# Substitutions in an antibody Fv against cytochrome c oxidase subunit 6B-like protein new16

The target was cytochrome c oxidase subunit 6B-like protein new16, from Microascales. Its site was a mostly helical surface mixing aromatic and charged side chains.

Target sequence: MGLFGSSKEETRREAVRSGSAVPTRSERLLCWAARDAYFACLDANNIVNAHAEAAAAAAKCPAESKEFERDCARQWVKYFKDWRVADDARRKRIEKLEKEGAEPINLAVRPVN

Starting Fv: VH: EVQLQESGAELMKPGASVKISCKATGYSIGTYSMEWIKQRPGHSLEWIGEIFSGLGLIYYNEKVKGKVTFTADASSNTAYMQLSSLTSEDSAVYYCARFYLGDSYWGQGTTLTVSS VL: DIELTQSPATLSVTPGDSVSLSCRASQSVGNHLHWYQQKSHESPRLLIKYASTLASGIPSRFSGSGSGTDFTLSINSVETEDFGVYFCQQDKSDALTFGGGTKLDIK

Computed backbone of the complex, before any changes:
Amino acid sequence: MGLFGSSKEETRREAVRSGSAVPTRSERLLCWAARDAYFACLDANNIVNAHAEAAAAAAKCPAESKEFERDCARQWVKYFKDWRVADDARRKRIEKLEKEGAEPINLAVRPVN
Amino acid sequence: EVQLQESGAELMKPGASVKISCKATGYSIGTYSMEWIKQRPGHSLEWIGEIFSGLGLIYYNEKVKGKVTFTADASSNTAYMQLSSLTSEDSAVYYCARFYLGDSYWGQGTTLTVSS
Amino acid sequence: DIELTQSPATLSVTPGDSVSLSCRASQSVGNHLHWYQQKSHESPRLLIKYASTLASGIPSRFSGSGSGTDFTLSINSVETEDFGVYFCQQDKSDALTFGGGTKLDIK
């Protein structure tokens, strides 16, 4: 199983990355852990939009970016980067409402924490 | 702080359908799987399945295929489990949960009673 | 599915006793084995993650050991608040499974 075993592992990894195979629970956990490490690195470098700031993200977070792209499907990498931008916009909108909600209106609905 | 809040207890007739909700706070349901777990009185926990709503991935325990449907609503950050064709064997407490790197967060449980 | 077998089914102890609860997996789960406590009418409470790591907020009298197929939860000097049912859970496979539980009764 030496050479063929290595070829099977590389084939599986590419099948998950390309989206032709559904990731196992273990593969998803590796992906989410790599995502969280990458996002922590982006946070430390004040990068929100990893697409718009791709050069800075690659320069500041090369190892984290490599592992994120290694362990996650390409569609998942895109989804999480997009999600990060949408989540930042949502958080900024909540902060704006909290400043405006210094008025005493108890009907303001707090977003999810 | 991650919290999962389930809908209230349900009393249902055999043959009906019910939809249990699980509202998440402290994180987006689009970034982790939501797990669903059944516990009949005096029994251990039984995994029903999971939904990763961000990319529409759904996995059901083979034992519950055809009984259960998972959905989610990103705008309300809420996951749903629908049970169909209810029988007395569906009487149980149902939990939603999030498992990640050994940690877990659990809903408070939804008691479903199916009686004639 | 990976079957988890817990023993004993029930254990009656006096506060201050030290006890060990067993969980055996039908195939190796590595260290992907977690322990929960469940009290009547409550959600499960995580005690030990990854076989031996104490969960946040859990007293140090709880400990876990083992790997592969044989796992042990130990409680040093049981307290009256420790009564309840204890479950092991594996997340190595896609289908999660739980053990049948060990009921700890306090005399």
């Amino acid at each position: 199983m030496g050479l063929f075993g290595s070829s099977k592992e590389e084939t599986r990894r590419e099948a998950v990355r390309s989206g032709s195979a559904v990731p196992t629970r273990s593969e998803r956990l590796l992906c989410w852990a790599a995502r969280d490490a990458y996002f922590a690195c982006l946070d430390a470098n004040n990068i929100v939009n990893a697409h718009a700031e791709a050069a800075a993200a690659a320069a500041k977070c090369p190892a984290e970016s490599k592992e994120f792209e290694r362990d996650c499907a390409r569609q998942w990498v895109k989804y999480f980067k997009d999600w990060r931008v949408a989540d930042d916009a949502r958080r900024k909108r909540i902060e704006k409402l909290e400043k405006e909600g210094a008025e005493p209106i108890n009907l303001a609905v707090r977003p999810v924490n | 702080e991650v919290q999962l809040q389930e809908s209230g207890a349900e009393l249902m007739k055999p043959g009906a359908s019910v939809k249990i909700s699980c509202k998440a706070t402290g994180y987006s349901i689009g970034t982790y799987s939501m797990e669903w777990i059944k516990q009949r009185p005096g029994h251990s926990l039984e995994w029903i399945g999971e939904i990763f709503s961000g990319l529409g991935l759904i996995y059901y325990n083979e034992k519950v295929k055809g009984k259960v449907t998972f959905t989610a609503d990103a705008s309300s950050n809420t996951a749903y489990m629908q049970l169909s064709s209810l029988t007395s064997e569906d009487s149980a407490v149902y939990y939603c949960a999030r498992f990640y790197l050994g940690d877990s967060y659990w809903g408070q449980g939804t008691t479903l009673t199916v009686s004639s | 599915d990976i079957e988890l077998t817990q023993s004993p089914a029930t254990l009656s102890v006096t506060p201050g006793d030290s006890v060990s609860l067993s969980c055996r997996a039908s195939q190796s789960v590595g260290n992907h084995l977690h322990w929960y406590q469940q009290k009547s009418h409550e959600s499960p409470r995580l005690l030990i993650k990854y076989a031996s790591t104490l969960a946040s907020g859990i007293p140090s009298r709880f400990s876990g050991s083992g790997s592969g197929t044989d796992f042990t939860l130990s409680i040093n000097s049981v307290e009256t608040e420790d009564f309840g049912v204890y479950f092991c859970q594996q997340d190595k496979s896609d289908a999660l499974t739980f053990g049948g539980g060990t009921k700890l009764d306090i005399k």

The site included R25, R28, R35 and D36, along with the aromatic residues W32, W76, Y79, F80 and W83. Binder residues carry the prefix VH or VL, and residues without a prefix belong to the target. Numbering is sequential along each chain, not by an antibody scheme.

All structures and binding effects were computed rather than measured, so they may be mistaken. Each mutant was made from, and compared with, the best design so far, called the baseline.

## VH L55I and VH Y59S

The mutant with VH L55I and VH Y59S ranked about level with the starting design, which remained the baseline. Isoleucine kept the leucine's packing against W76 and Y79 but lost Q75. Serine gave up the tyrosine's contacts with V22 and R28, including a hydrogen bond to R28, while VH L57 moved from W76 to R28. The lost contacts seemed dispensable or replaceable.

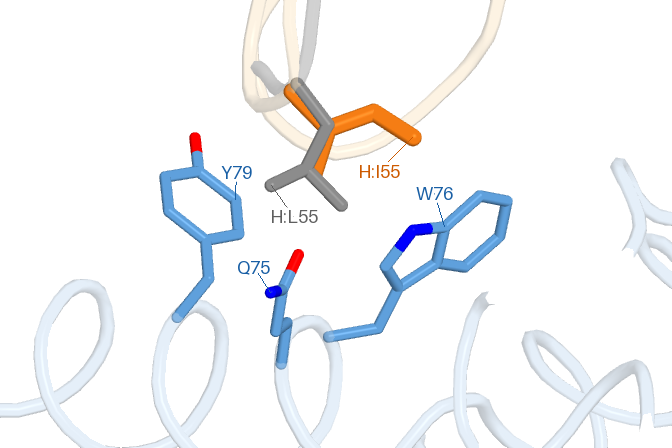
VH L55I beside Q75, W76 and Y79, with the old side chain gray, the new one orange and target residues blue. Here and below, any dashes link polar atoms that lie close in one sampled model; the text follows the consensus of the predictions, so the two can differ.

## VH G30R and VL L96F

Combining VH G30R with VL L96F was predicted to weaken binding, and neither was kept. Arginine lay against W83, but the glycine's backbone hydrogen bond to Y79 disappeared. VL F96 packed against R25 as the leucine had. The missing hydrogen bond was a plausible cause, although the substitutions were not tested separately.

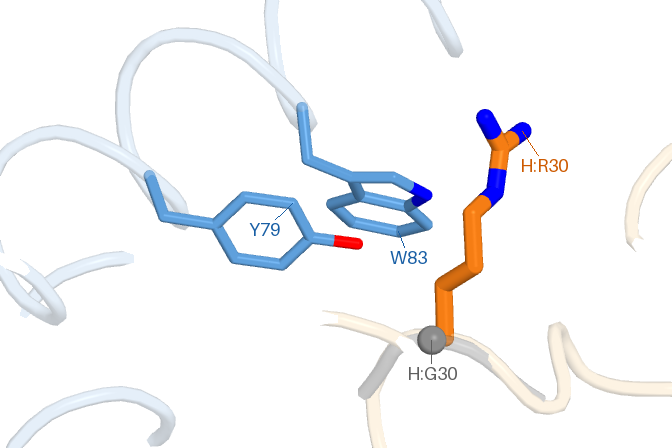
VH G30R near target residues Y79 and W83.

## VH G30A and VH Y100R

With VH G30A and VH Y100R, computed binding hardly changed, and the baseline stood. Alanine preserved the backbone bond to Y79. VH Y100 had packed against L29 and W32 and hydrogen-bonded to D36 and the backbone of W32 and A33. Arginine replaced all this with a salt bridge to D36, which may have compensated, along with new packing by VH S33 on W32 and VH L101 on L29.

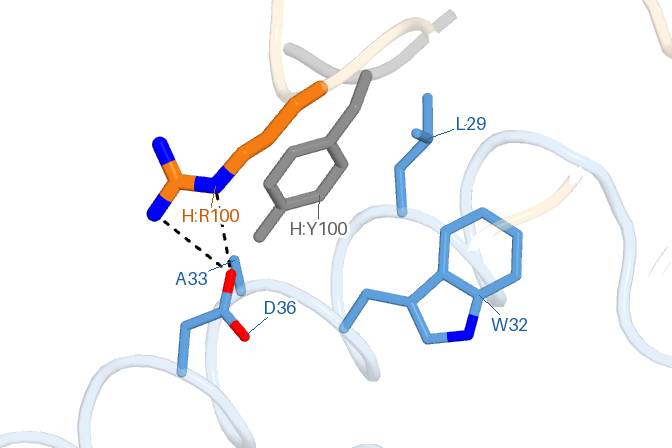
VH Y100R with L29, W32, A33 and D36.

## VH F52I and VL D94F

The pair VH F52I and VL D94F ranked worse and was dropped. The VH F52 ring had rested against W32, W76 and F80, whereas isoleucine met R28 and W32 in a shifted pose. VL F94 kept its own backbone bond to R25 but lost the aspartate's bond to the R25 backbone and its packing against T24. Either loss could have mattered.

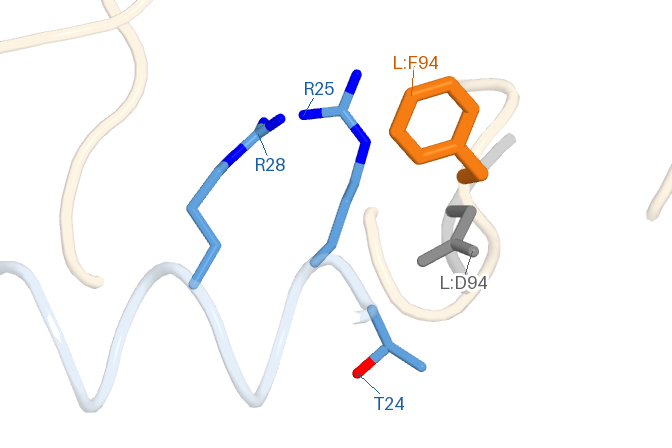
VL D94F beside T24, R25 and R28.

## VH S33D and VH Y100F

Computed binding went down sharply with VH S33D and VH Y100F, so both were discarded. Serine had only grazed R28 and W32, while aspartate formed a salt bridge with R28 and packed against W32. Phenylalanine kept the tyrosine's packing but, lacking a hydroxyl, lost the hydrogen bonds to D36 and the target backbone. That loss, or the cost of stripping water from the new carboxylate, may have outweighed the salt bridge.

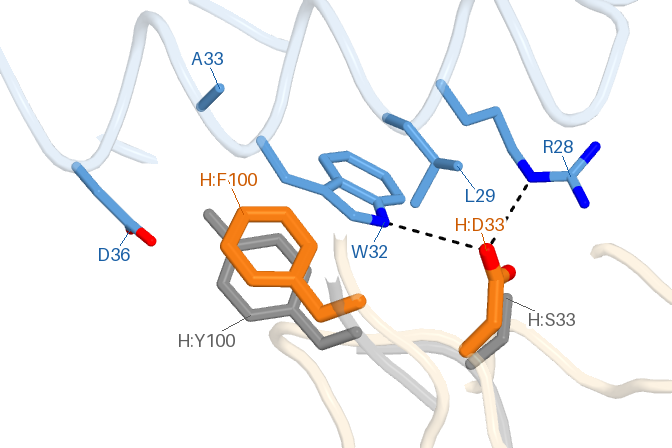
VH Y100F and VH S33D with R28, L29, W32, A33 and D36.

## VH Y32F and VH F99T

The mutant carrying VH Y32F and VH F99T was far inferior by the score and was not retained. VH F32 packed against target W32 in place of the tyrosine's hydrogen bond to D36. VH T99 just brushed R25, where phenylalanine had made no lasting contact. VH Y100 also exchanged its bonds to D36 and the nearby backbone for bonds to R25 and R28. Leaving D36 without a partner was a likely cost.

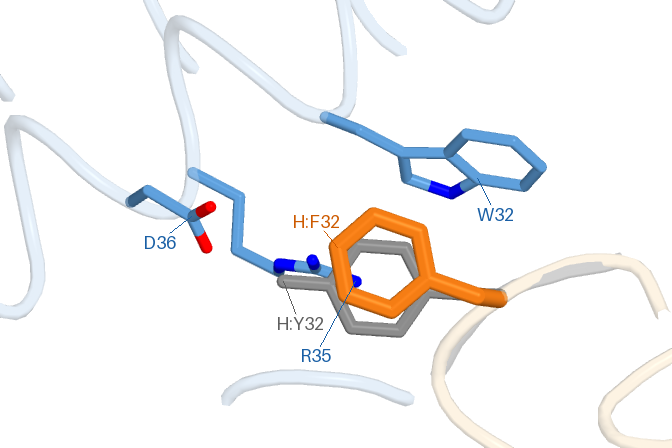
VH Y32F near target residues W32, R35 and D36.

## VH L55Y and VL D94P

Together, VH L55Y and VL D94P ranked far worse and were set aside. The complex could not be modelled reliably, so no new contacts could explain the result. Proline lacks an amide hydrogen and restricts the backbone, which might have disrupted the bonding of VL D94 to R25. Tyrosine might also have fitted poorly where leucine met Q75, W76 and Y79.

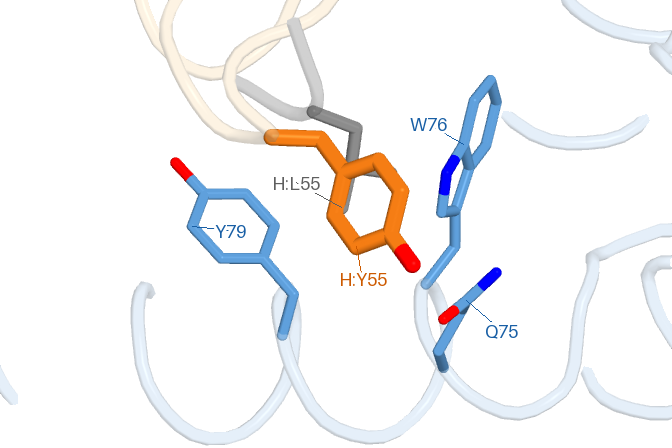
VH L55Y with Q75, W76 and Y79.

## VH G30L

On its own, VH G30L was predicted to strengthen binding, and this mutant became the baseline. Leucine retained the backbone hydrogen bond to Y79 and added packing against W83. Among the earlier mutants, alanine had offered only the bond and arginine only the packing. The gain probably came from covering the indole ring with a nonpolar side chain while leaving the backbone bond intact.

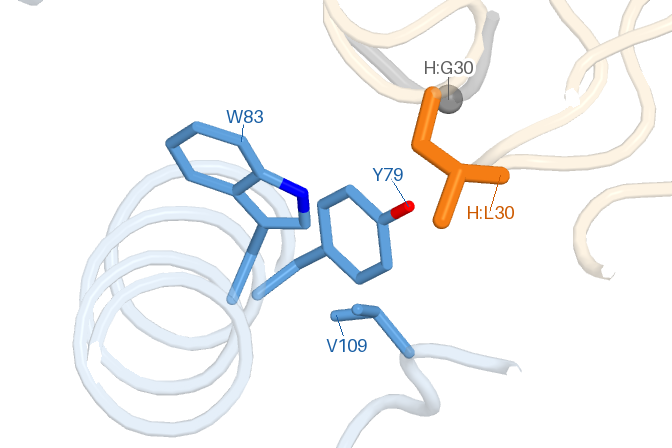
VH G30L beside Y79, W83 and V109.

## VH F52R and VH L55F

The combination of VH F52R and VH L55F was predicted to be very harmful and went no further. Arginine still touched W76 but lost the ring's contacts with W32 and F80, and it brought a positive charge against R28. VH F55 met W76 and Y79 just as leucine had. Repulsion and lost aromatic packing made VH F52R the likelier cause, though it was not isolated.

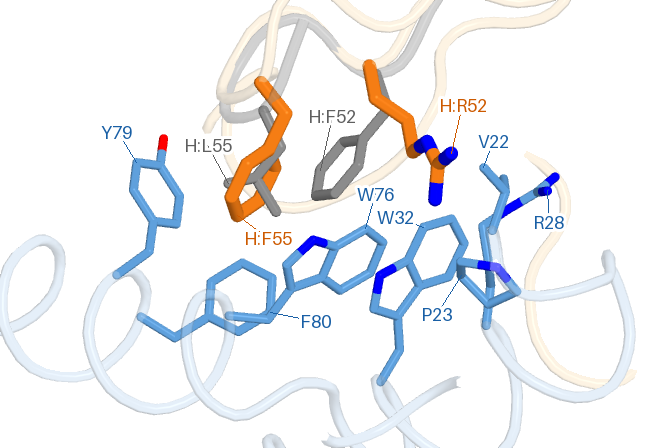
VH F52R and VH L55F among R28, W32, W76, Y79 and F80.

## VH S28L

The single substitution VH S28L sent computed binding steeply down, so serine stayed. Serine had packed against W83, and leucine reached both W83 and D87. These contacts did not explain so large a drop. Crowding, or a nonpolar group shielding the D87 carboxylate from water, was a possibility.

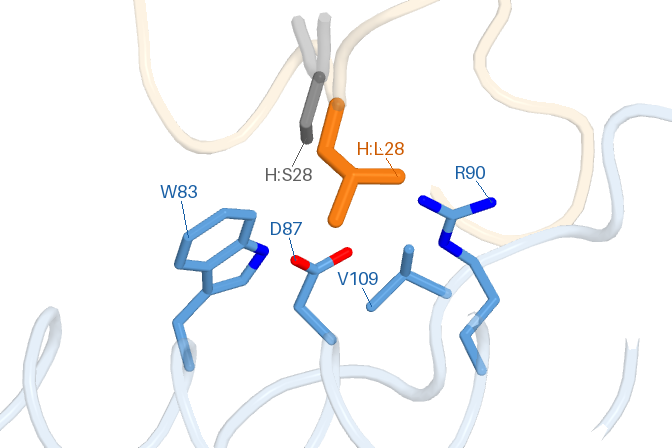
VH S28L near W83, D87, R90 and V109.

## VH L55D

By the score, VH L55D was inferior to the baseline, and it was not adopted. Aspartate stayed against W76 and hydrogen-bonded to it, but the leucine's packing against Y79 vanished, as did that of VH Y59 against R28. A charged group appeared to be a poor trade for nonpolar coverage of these rings.

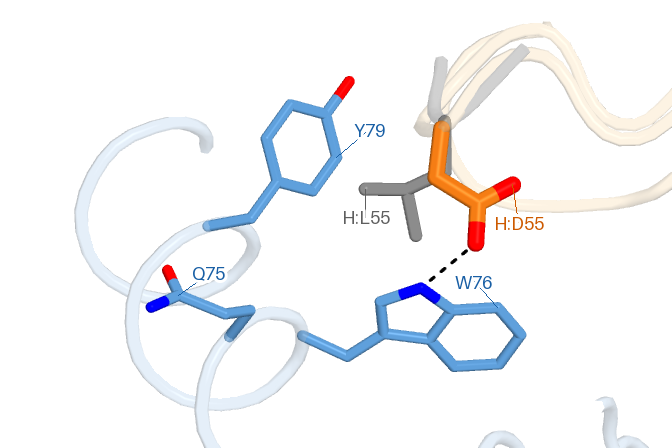
VH L55D beside Q75, W76 and Y79.

## VL K92L

VL K92L was predicted to be harmless but of no clear benefit, leaving the baseline as it was. Lysine and leucine each only skimmed S26, suggesting that the positive charge did little at this edge of the interface.

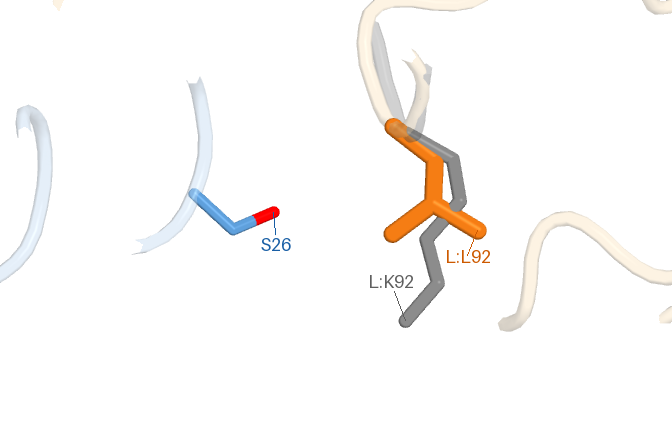
VL K92L next to target residue S26.

## VH T31I and VH S33F

With VH T31I and VH S33F, computed binding went up, and both entered the baseline. Isoleucine kept the threonine's backbone bond to R35 and contact with W83, adding packing against R35 and F80. Phenylalanine covered R28 as well as W32, which serine had touched in the baseline. An aromatic ring suits both an arginine's flat cationic group and an indole.

The pose shifted, bringing VH Y100 to pack against D36. It cost the VH Y32 bond to D36, the VH E35 salt bridge to R25 and the VH F52 contact with W76. Broader packing apparently outweighed these losses, but neither substitution could be credited alone.

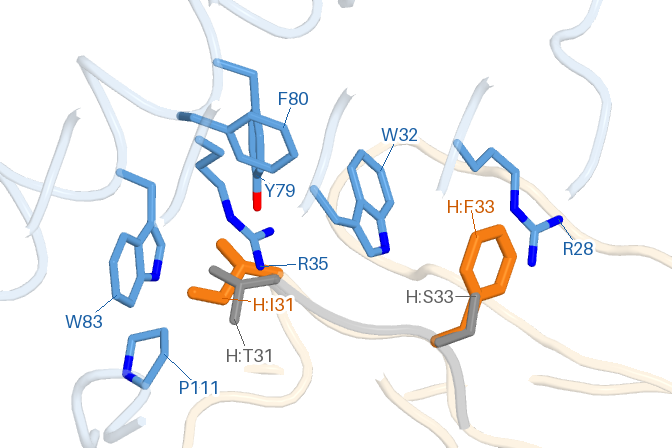
VH T31I and VH S33F among R28, W32, R35, Y79, F80 and W83.

## VL D91T

The VL D91T mutant ranked much the same as the baseline and was not carried forward. Aspartate and threonine both made only glancing contact with R25. Despite its opposite charge, the aspartate had no salt bridge to lose.

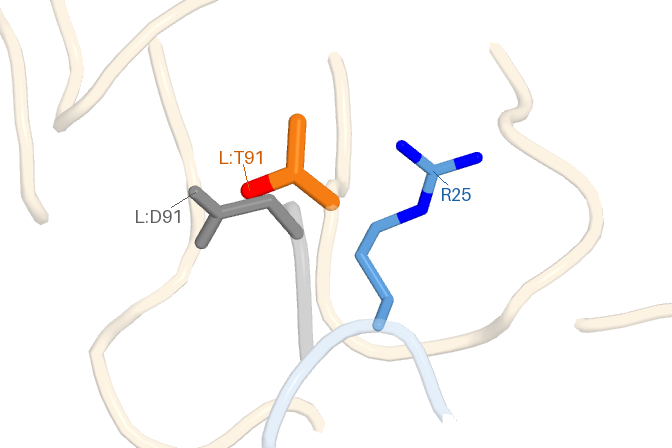
VL D91T next to target residue R25.

## VL K92L with VH I31 and VH F33 in place

Repeated on the newer baseline, VL K92L left computed binding essentially unchanged, and lysine was retained. Either side chain lay at the fringe of R25 and S26, so the position still seemed peripheral after the shift in pose.

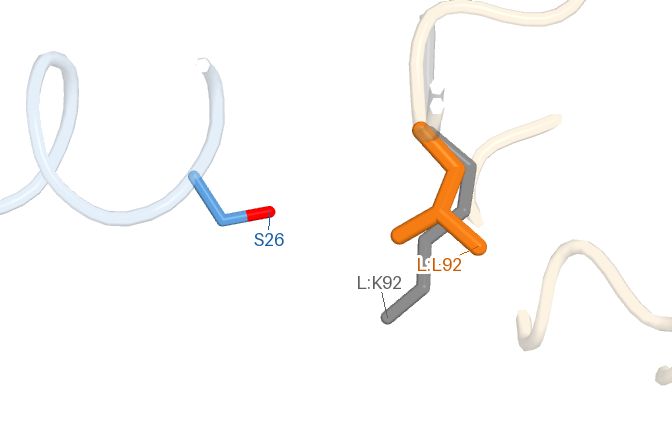
VL K92L shown with S26.

## VH I31T and VH F52G

Pairing the reversion VH I31T with VH F52G was predicted to weaken binding greatly, and the baseline held. Threonine kept the backbone bond to R35 and the W83 contact but no longer packed against R35 or F80. Glycine lost the ring's contacts with W32 and F80, although VH L55 now reached W32. Uncovering this aromatic patch from both positions probably explained the drop.

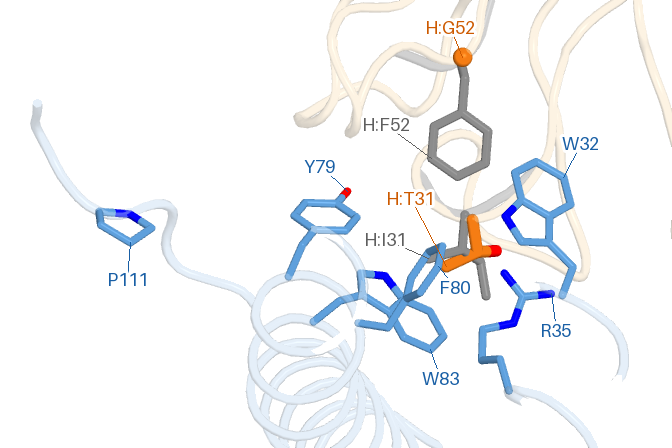
VH I31T and VH F52G with W32, R35, Y79, F80 and W83.

## VH G26K

VH G26K was neither clearly superior nor inferior by the score and was left out. Neither glycine nor lysine made a persistent contact with the target, consistent with a position outside the interface.

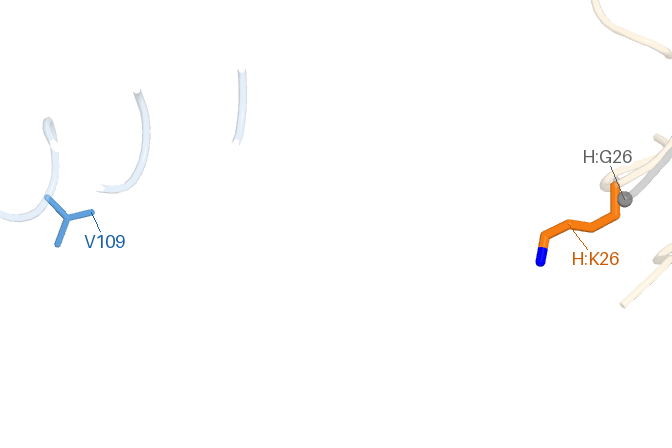
VH G26K shown with target residue V109.

## VH Y100H and VL K92L

The mutant combining VH Y100H and VL K92L ranked better and became the baseline. Histidine kept the tyrosine's packing against W32 and hydrogen bond to D36, but gave up the bond to the W32 backbone and the packing against D36. Nearby, VH L101 gained contact with A33, and VL Y50 with L29.

VL L92, like the lysine, scarcely reached R25 and S26. Since it had been neutral alone, histidine was the probable source of the gain. Its smaller ring may have let neighbouring residues settle closer while still satisfying D36.

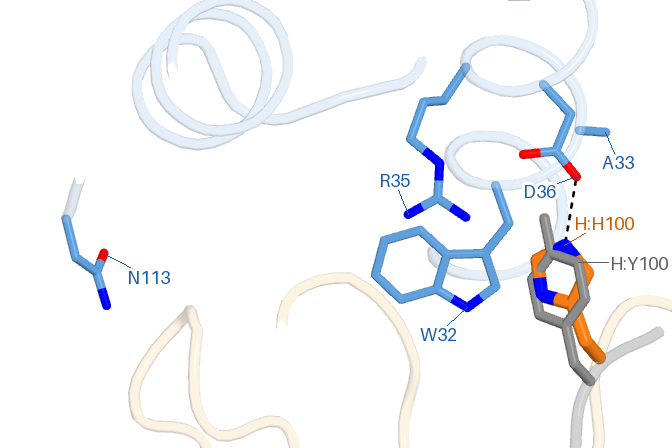
VH Y100H beside W32, A33, R35 and D36.

## The resulting design

That last mutant was the best overall and ranked far better than the start, with a confidently predicted interface. It carried VH G30L, VH T31I, VH S33F, VH Y100H and VL K92L.

Final Fv: VH: EVQLQESGAELMKPGASVKISCKATGYSILIYFMEWIKQRPGHSLEWIGEIFSGLGLIYYNEKVKGKVTFTADASSNTAYMQLSSLTSEDSAVYYCARFHLGDSYWGQGTTLTVSS VL: DIELTQSPATLSVTPGDSVSLSCRASQSVGNHLHWYQQKSHESPRLLIKYASTLASGIPSRFSGSGSGTDFTLSINSVETEDFGVYFCQQDLSDALTFGGGTKLDIK

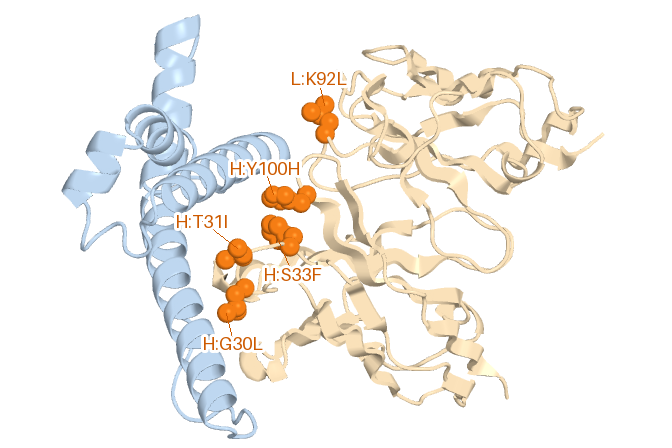
The whole final complex, with the target pale blue, the binder pale orange and side chains that differ from the start as orange spheres.

## What this target wants from a binder

The predictions favored nonpolar coverage of the target's aromatic surface. VH L30 and VH I31 supplied aliphatic packing around W83 and F80 while keeping backbone bonds to Y79 and R35. VH F33 and VH F52 set rings against W32, and VH L55 covered W76 and Y79, where isoleucine also seemed tolerable.

They also favored polar partners for the charged residues. D36 appeared to need a hydrogen-bond donor at VH position 100, with histidine in the best design and tyrosine or arginine workable. VH E50, which was never varied, formed salt bridges with R25 and R28. VL S93 and VL D94 hydrogen-bonded to R25, and VL L96 packed against it. Substitutions at VH position 26 and VL positions 91 and 92 mattered little on their own.

The clearest things to avoid were leucine in place of the small VH S28 and aspartate in place of VH L55. Paired substitutions also argued, less directly, against removing the VH F52 ring, placing a positive charge beside R28, leaving D36 without a donor, or disturbing the backbone bonds to Y79 and R25.